Biochemist: The target is a bacterial UPF0033 domain-containing protein.

Target sequence: MTGVSRDQLRAEKTLDVRGLFNPIDCRSLGVIKLALQDMRPGQVLEVLANRFQQREIQAWVRKFSHRLLREVDEQGLVRIYIEKGR

Starting minibinder: SEEVKKLVRELLSLLERMERADEEGFEDIFRKLEKVFEELARAMGAELRFFRYKLRMFLRFLREAIEEGDEEDVRDLVREFKEFLRAFLNQ

Structural biologist: Every structure and binding outcome here is predicted rather than measured.

Biochemist: The first binder mutant is L62->I/E80->D. What do the original residues touch, and what happens?

Structural biologist: The starting design has no reliable pose to read contacts from. The mutant ranks higher and becomes the parent sequence. D80, in helix 4, rests against target F21 and N50 and hydrogen-bonds to the backbone of R51 and F52, while I62, in helix 3, makes no lasting contact. A short carboxylate may suit the start of that target helix, though neither substitution is tested alone.

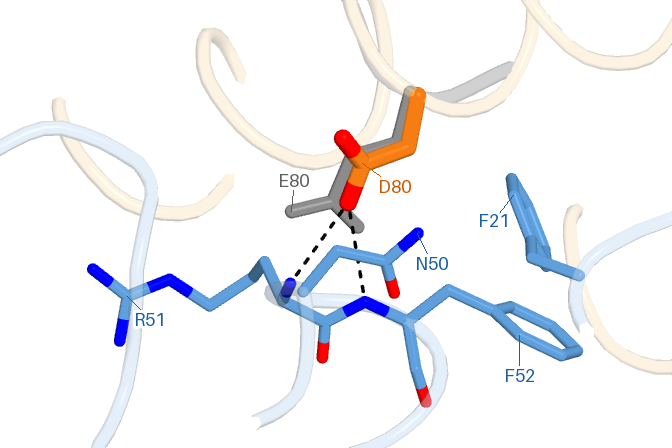
E80->D near target F21, N50, R51 and F52, with the old side chain overlaid in gray, the new one orange and target residues blue. Throughout, dashed lines are the polar contacts of just the one model drawn; the description keeps to bonds found in a majority of the models.

Biochemist: What about L77->I/F84->L, in helix 4?

Structural biologist: L77 lies against target R51, F52 and R55, and F84 against F21, N22 and P23. Predicted affinity decreases, and the pose becomes uncertain. Altered branching or the lost ring could spoil the fit.

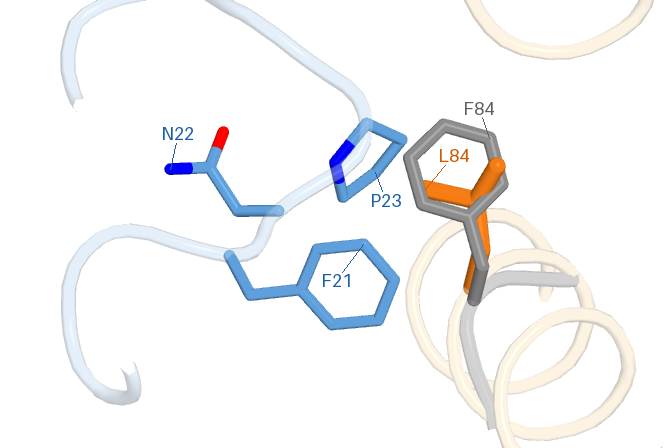
F84->L beside target F21, N22 and P23.

Biochemist: And R79->A, in the same helix?

Structural biologist: R79 only grazes target G76. The mutant ranks lower and has no dependable pose, which so small a contact doesn't explain.

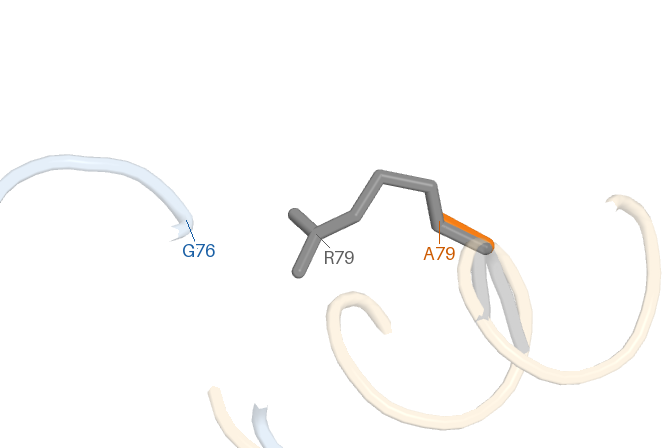
R79->A near target G76.

Biochemist: How does R79->Y/F84->S do?

Structural biologist: It replaces the arginine near target G76 and the ring covering F21, N22 and P23. Predicted affinity is much lower, with no clear docking. Small, polar serine probably cannot cover that patch, although tyrosine may contribute.

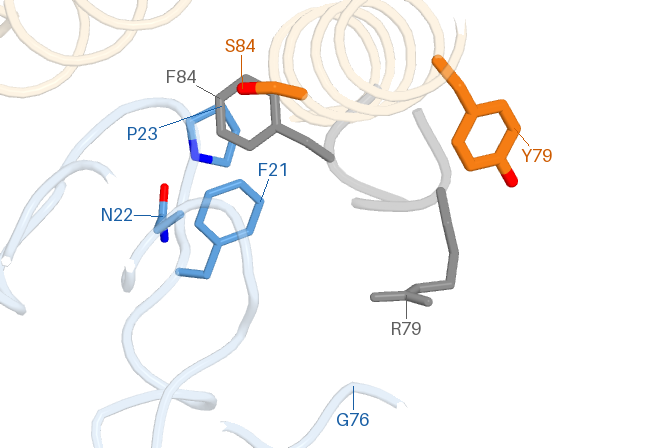
F84->S and R79->Y with target F21, N22, P23 and G76.

Biochemist: What does F61->I/E68->N do in helix 3?

Structural biologist: F61 contacts target F52, R55 and E56, and E68 forms a salt bridge with R55. The pair is computed to be unfavorable, leaving placement uncertain. Losing the ring, the charge or both may be responsible.

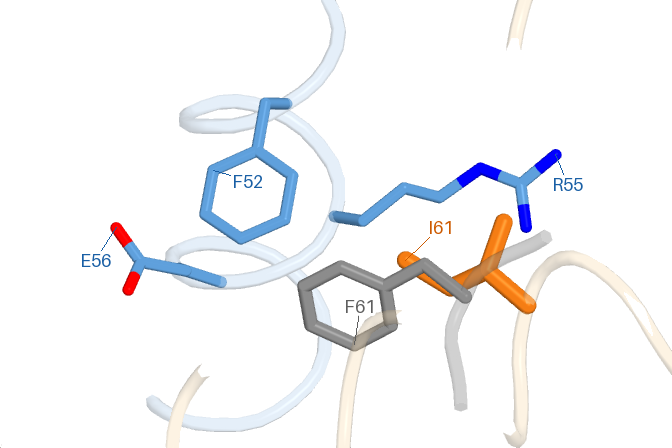
F61->I beside target F52, R55 and E56.

Biochemist: And Y53->F/L77->F?

Structural biologist: Y53, in helix 3, brushes target C26, while L77 meets R51, F52 and R55. This ranks lower, without a settled pose. A ring may crowd position 77, but the missing hydroxyl at 53 could also matter.

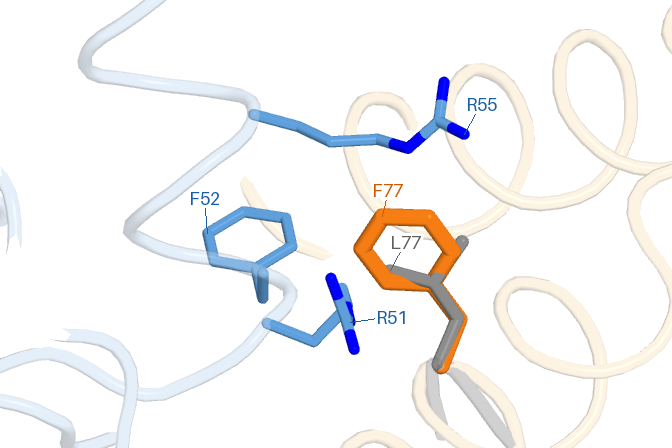
L77->F beside target R51, F52 and R55.

Biochemist: What happens with F50->I?

Structural biologist: F50, in helix 3, leans on target C26. Predicted affinity is lower, and no reliable complex emerges. The ring may help seat this particular parent sequence.

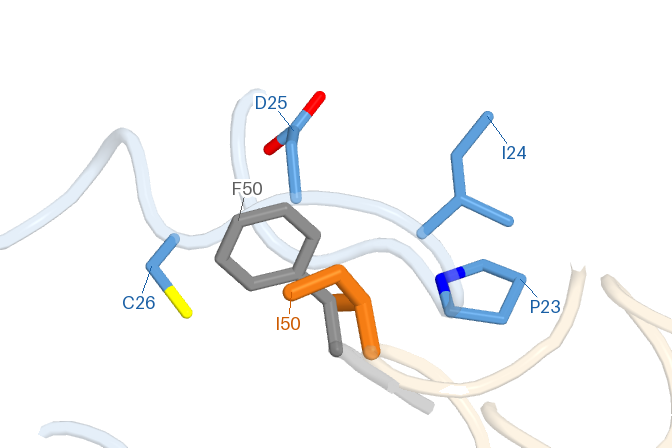
F50->I near target P23, I24, D25 and C26.

Biochemist: And F88->L, near the end of helix 4?

Structural biologist: F88 sits against target P23. Predicted affinity decreases sharply, and the docking is unresolved. Aromatic faces pair well with proline rings, an interaction leucine probably cannot replace.

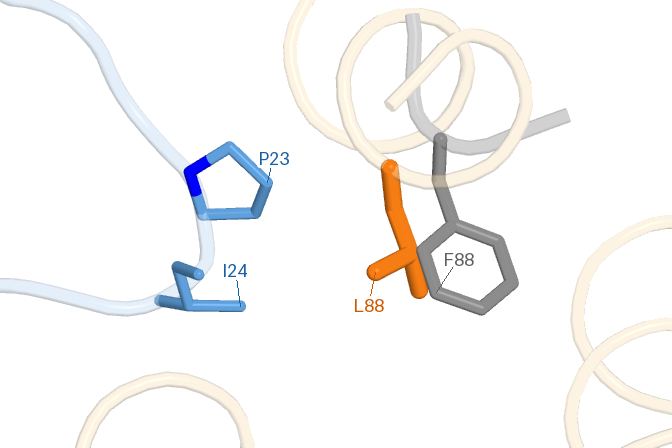
F88->L near target P23 and I24.

Biochemist: How about E83->Q?

Structural biologist: E83, in helix 4, has no stable target contact. The substitution is computed to be favorable and is kept. Q83 lightly touches target F21, where a neutral amide may be easier to accommodate than a charge.

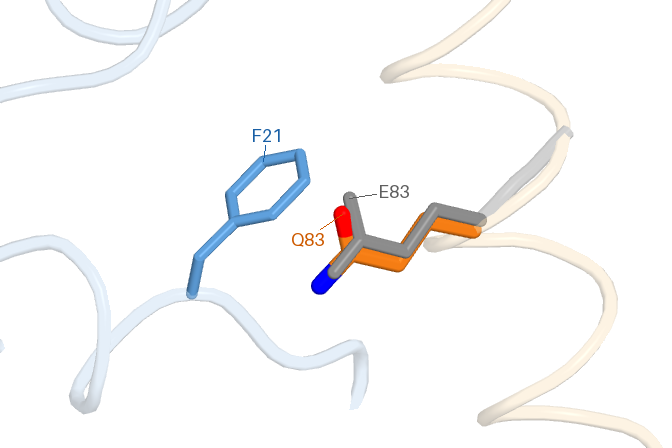
E83->Q beside target F21.

Biochemist: What does A46->P do?

Structural biologist: A46 is a loop residue without consistent target contact. The mutant ranks far lower and cannot be placed reliably. Contacts don't explain this, but proline may distort the loop leading into helix 3.

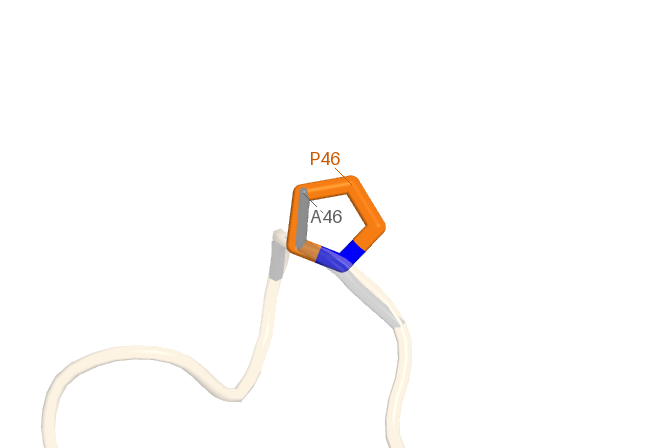
A46->P in a binder loop.

Biochemist: And the charge reversal E72->K?

Structural biologist: E72, in helix 4, lies near the target's similarly negative D73. Predicted affinity increases, so K72 joins the parent sequence. It forms a salt bridge with target D73, though it also approaches positive R51. Relieving the repulsion between acids plausibly outweighs that cost.

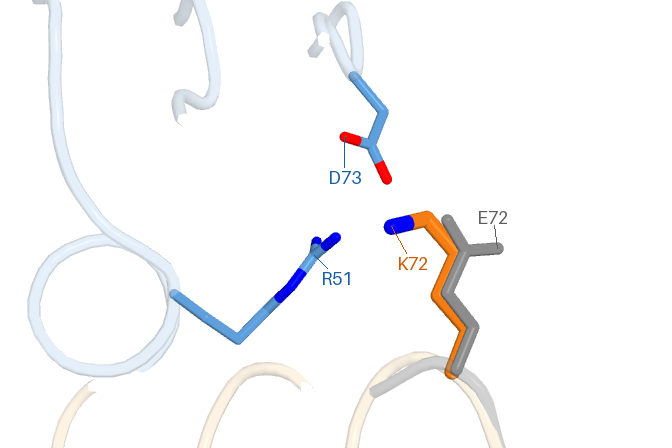
E72->K near target R51 and D73.

Biochemist: How does F61->M fare?

Structural biologist: F61 spans target F52, R55 and E56. The change is computed to be strongly unfavorable. M61 retains F52 and R55 but loses E56, and the bridges from binder E68 to R55 and K72 to target D73 disappear. Binder K54 gains hydrogen bonds to the backbone of target N22 and D25, and F88 reaches I24. The rigid ring may hold an alignment that flexible methionine lets slip.

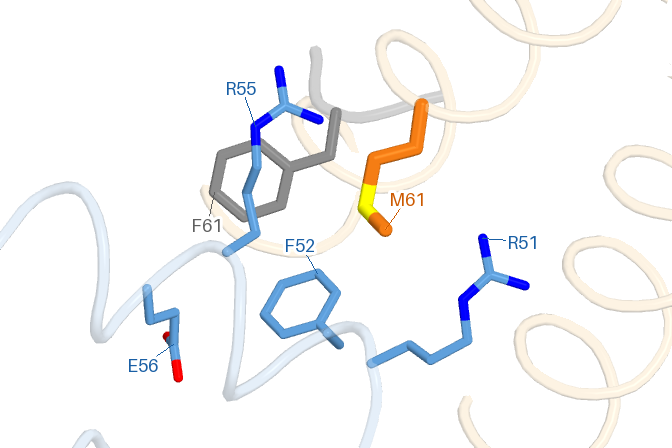
F61->M with target R51, F52, R55 and E56.

Biochemist: What about F50->I in the current parent sequence?

Structural biologist: F50 still rests on target C26. Predicted affinity is essentially unchanged, and phenylalanine stays. I50 contacts target I24 and D25, while binder K54 trades F52 and E56 for backbone hydrogen bonds to N22 and D25. These gains may offset the losses, so the substitution's effect seems to depend on its background.

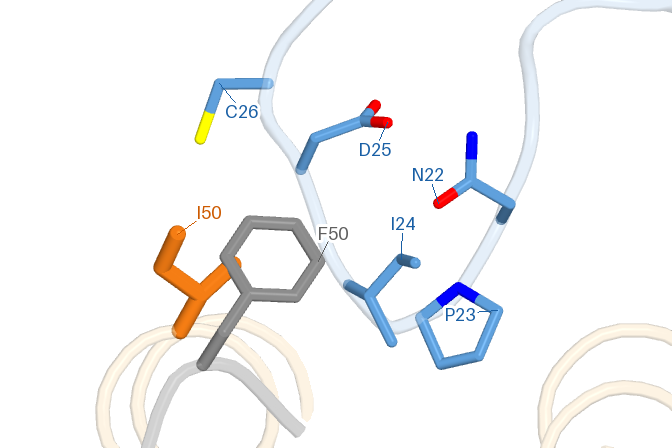
F50->I with target N22, P23, I24, D25 and C26.

Biochemist: And M57->L/D70->E?

Structural biologist: M57, in helix 3, touches target F52, while loop residue D70 has no persistent partner on the target. Predicted affinity is higher, and both substitutions carry forward. L57 still meets F52, and E70 gains no contact. Target D73 loses its bridge to K72, but also its proximity to the binder's negative D76. Leucine may fit F52 better, though the contacts don't settle the cause.

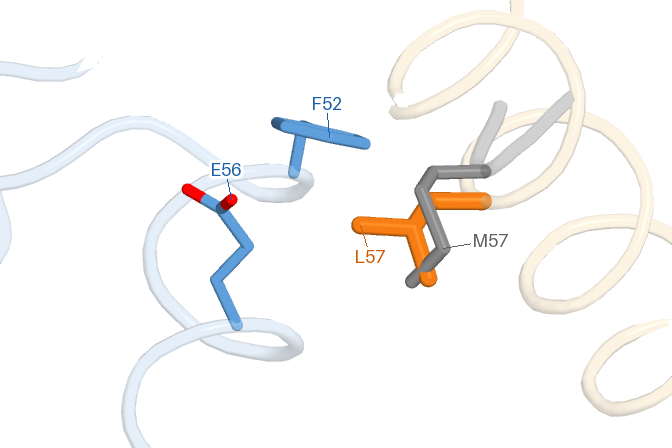
M57->L near target F52 and E56.

Biochemist: What comes of L57->R/D76->E?

Structural biologist: L57 contacts target F52, and D76, in helix 4, lies against R51 in a salt bridge. The mutant ranks lower. Those contacts survive, R57 adds a bridge to target E56, and K72 regains its bridge. Perhaps burying a charge beside F52 costs more than these repay, or the longer acid fits less well.

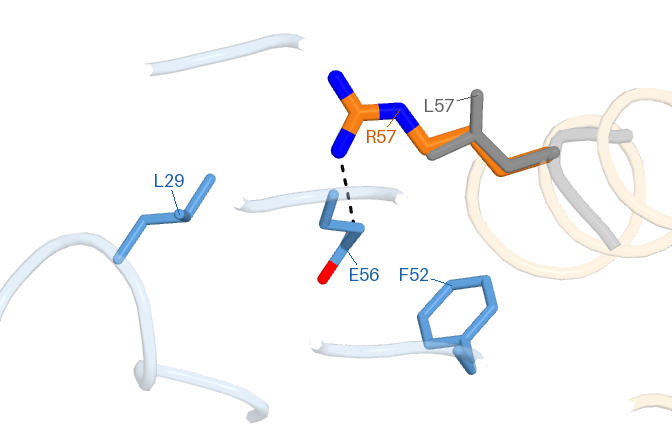
L57->R with target L29, F52 and E56.

Biochemist: And L57->R/F58->D?

Structural biologist: Both original residues touch target F52, and F58 also meets F21. Predicted affinity decreases greatly, with no trustworthy pose. Two charges probably suit this aromatic patch poorly.

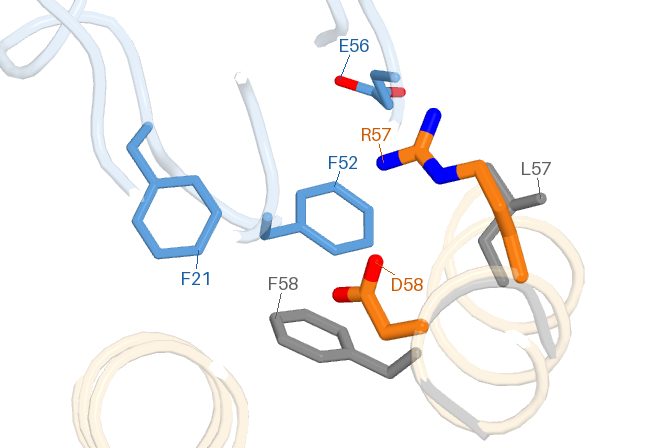
L57->R and F58->D near target F21, F52 and E56.

Biochemist: How about F81->M?

Structural biologist: F81, in helix 4, doesn't consistently reach the target. The mutant ranks about level and isn't adopted. M81 makes no steady contact either, which may explain the tolerance. The bridge from K72 to target D73 returns without evident benefit.

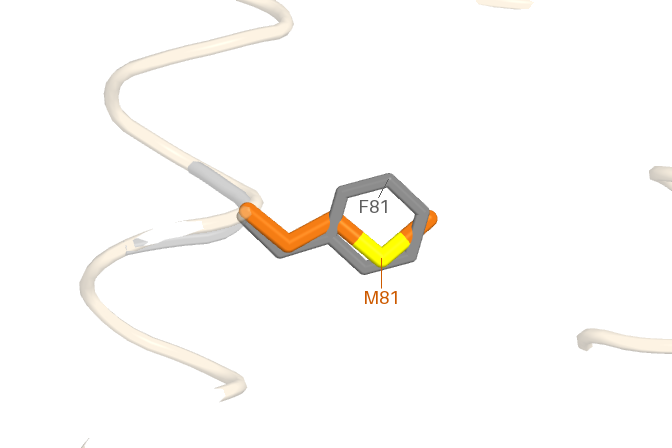
F81->M in the binder.

Biochemist: What does E68->F do?

Structural biologist: E68 pairs with target R55. Replacing it is computed to be unfavorable. F68 finds no lasting contact, and binder E70 takes up a bridge to R55, apparently an incomplete replacement.

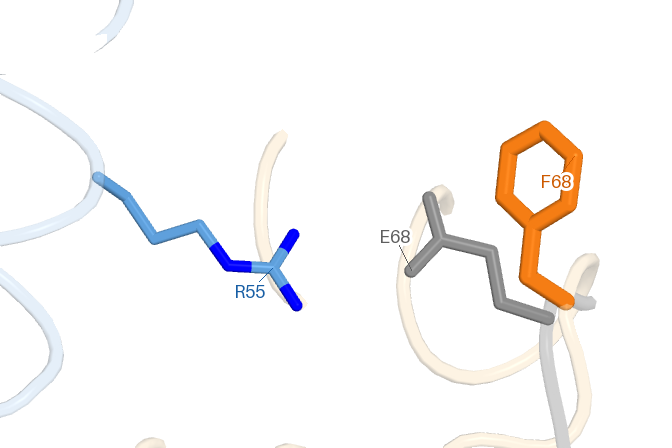
E68->F near target R55.

Biochemist: And F61->L/R79->D?

Structural biologist: F61 covers target F52, R55 and E56, while R79 now skims R51. Predicted affinity is far lower, and the pose is undetermined. That fits a need for the ring at 61, although losing R79 may also hurt.

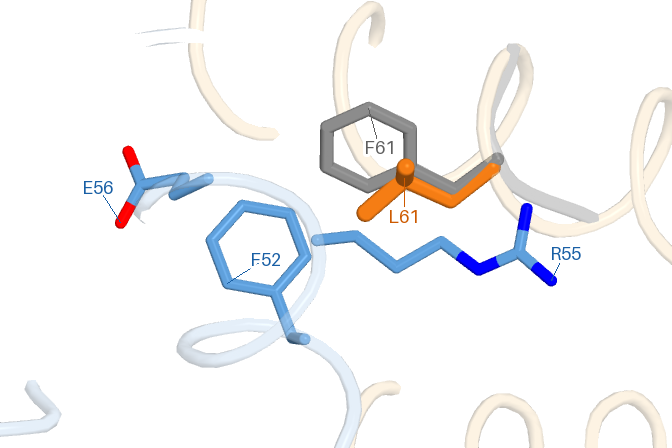
F61->L beside target F52, R55 and E56.

Biochemist: Which design is best overall?

Structural biologist: The one carrying M57->L/L62->I/D70->E/E72->K/E80->D/E83->Q. It ranks far higher than the start and has a confidently modelled interface.

Final sequence: SEEVKKLVRELLSLLERMERADEEGFEDIFRKLEKVFEELARAMGAELRFFRYKLRLFLRFIREAIEEGEEKDVRDLVRDFKQFLRAFLNQ

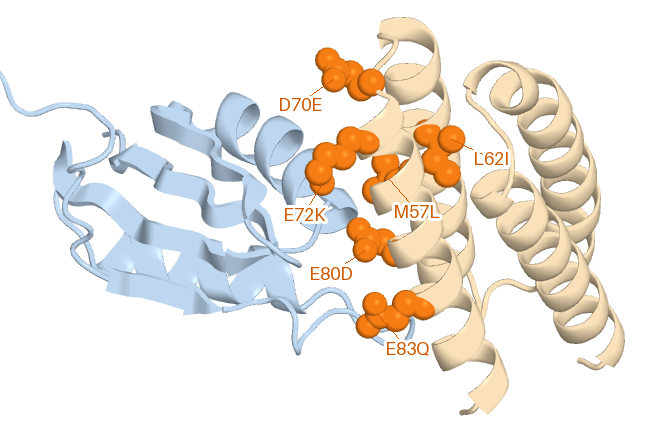
The final complex, with the target pale blue, the binder pale orange and side chains that differ from the start as orange spheres.

Biochemist: So what does this target want from a binder?

Structural biologist: The predictions favor hydrophobic side chains on helices 3 and 4 covering target F21, P23 and F52. Single substitutions support rings at binder positions 61 and 88 most clearly, while support for L57, F58, L77 and F84 comes from paired changes. Around that patch, they favor a short acid at 80 for the target backbone, neutral glutamine at 83, and lysine over glutamate at 72. Binder E64, E68, D73 and D76 supply acids for target R51 and R55, and binder K54 pairs with target E56.

They argue against removing those rings, placing charges at 57 and 58, replacing E68 or R79, and putting proline at 46. Extra salt bridges alone don't ensure higher predicted affinity.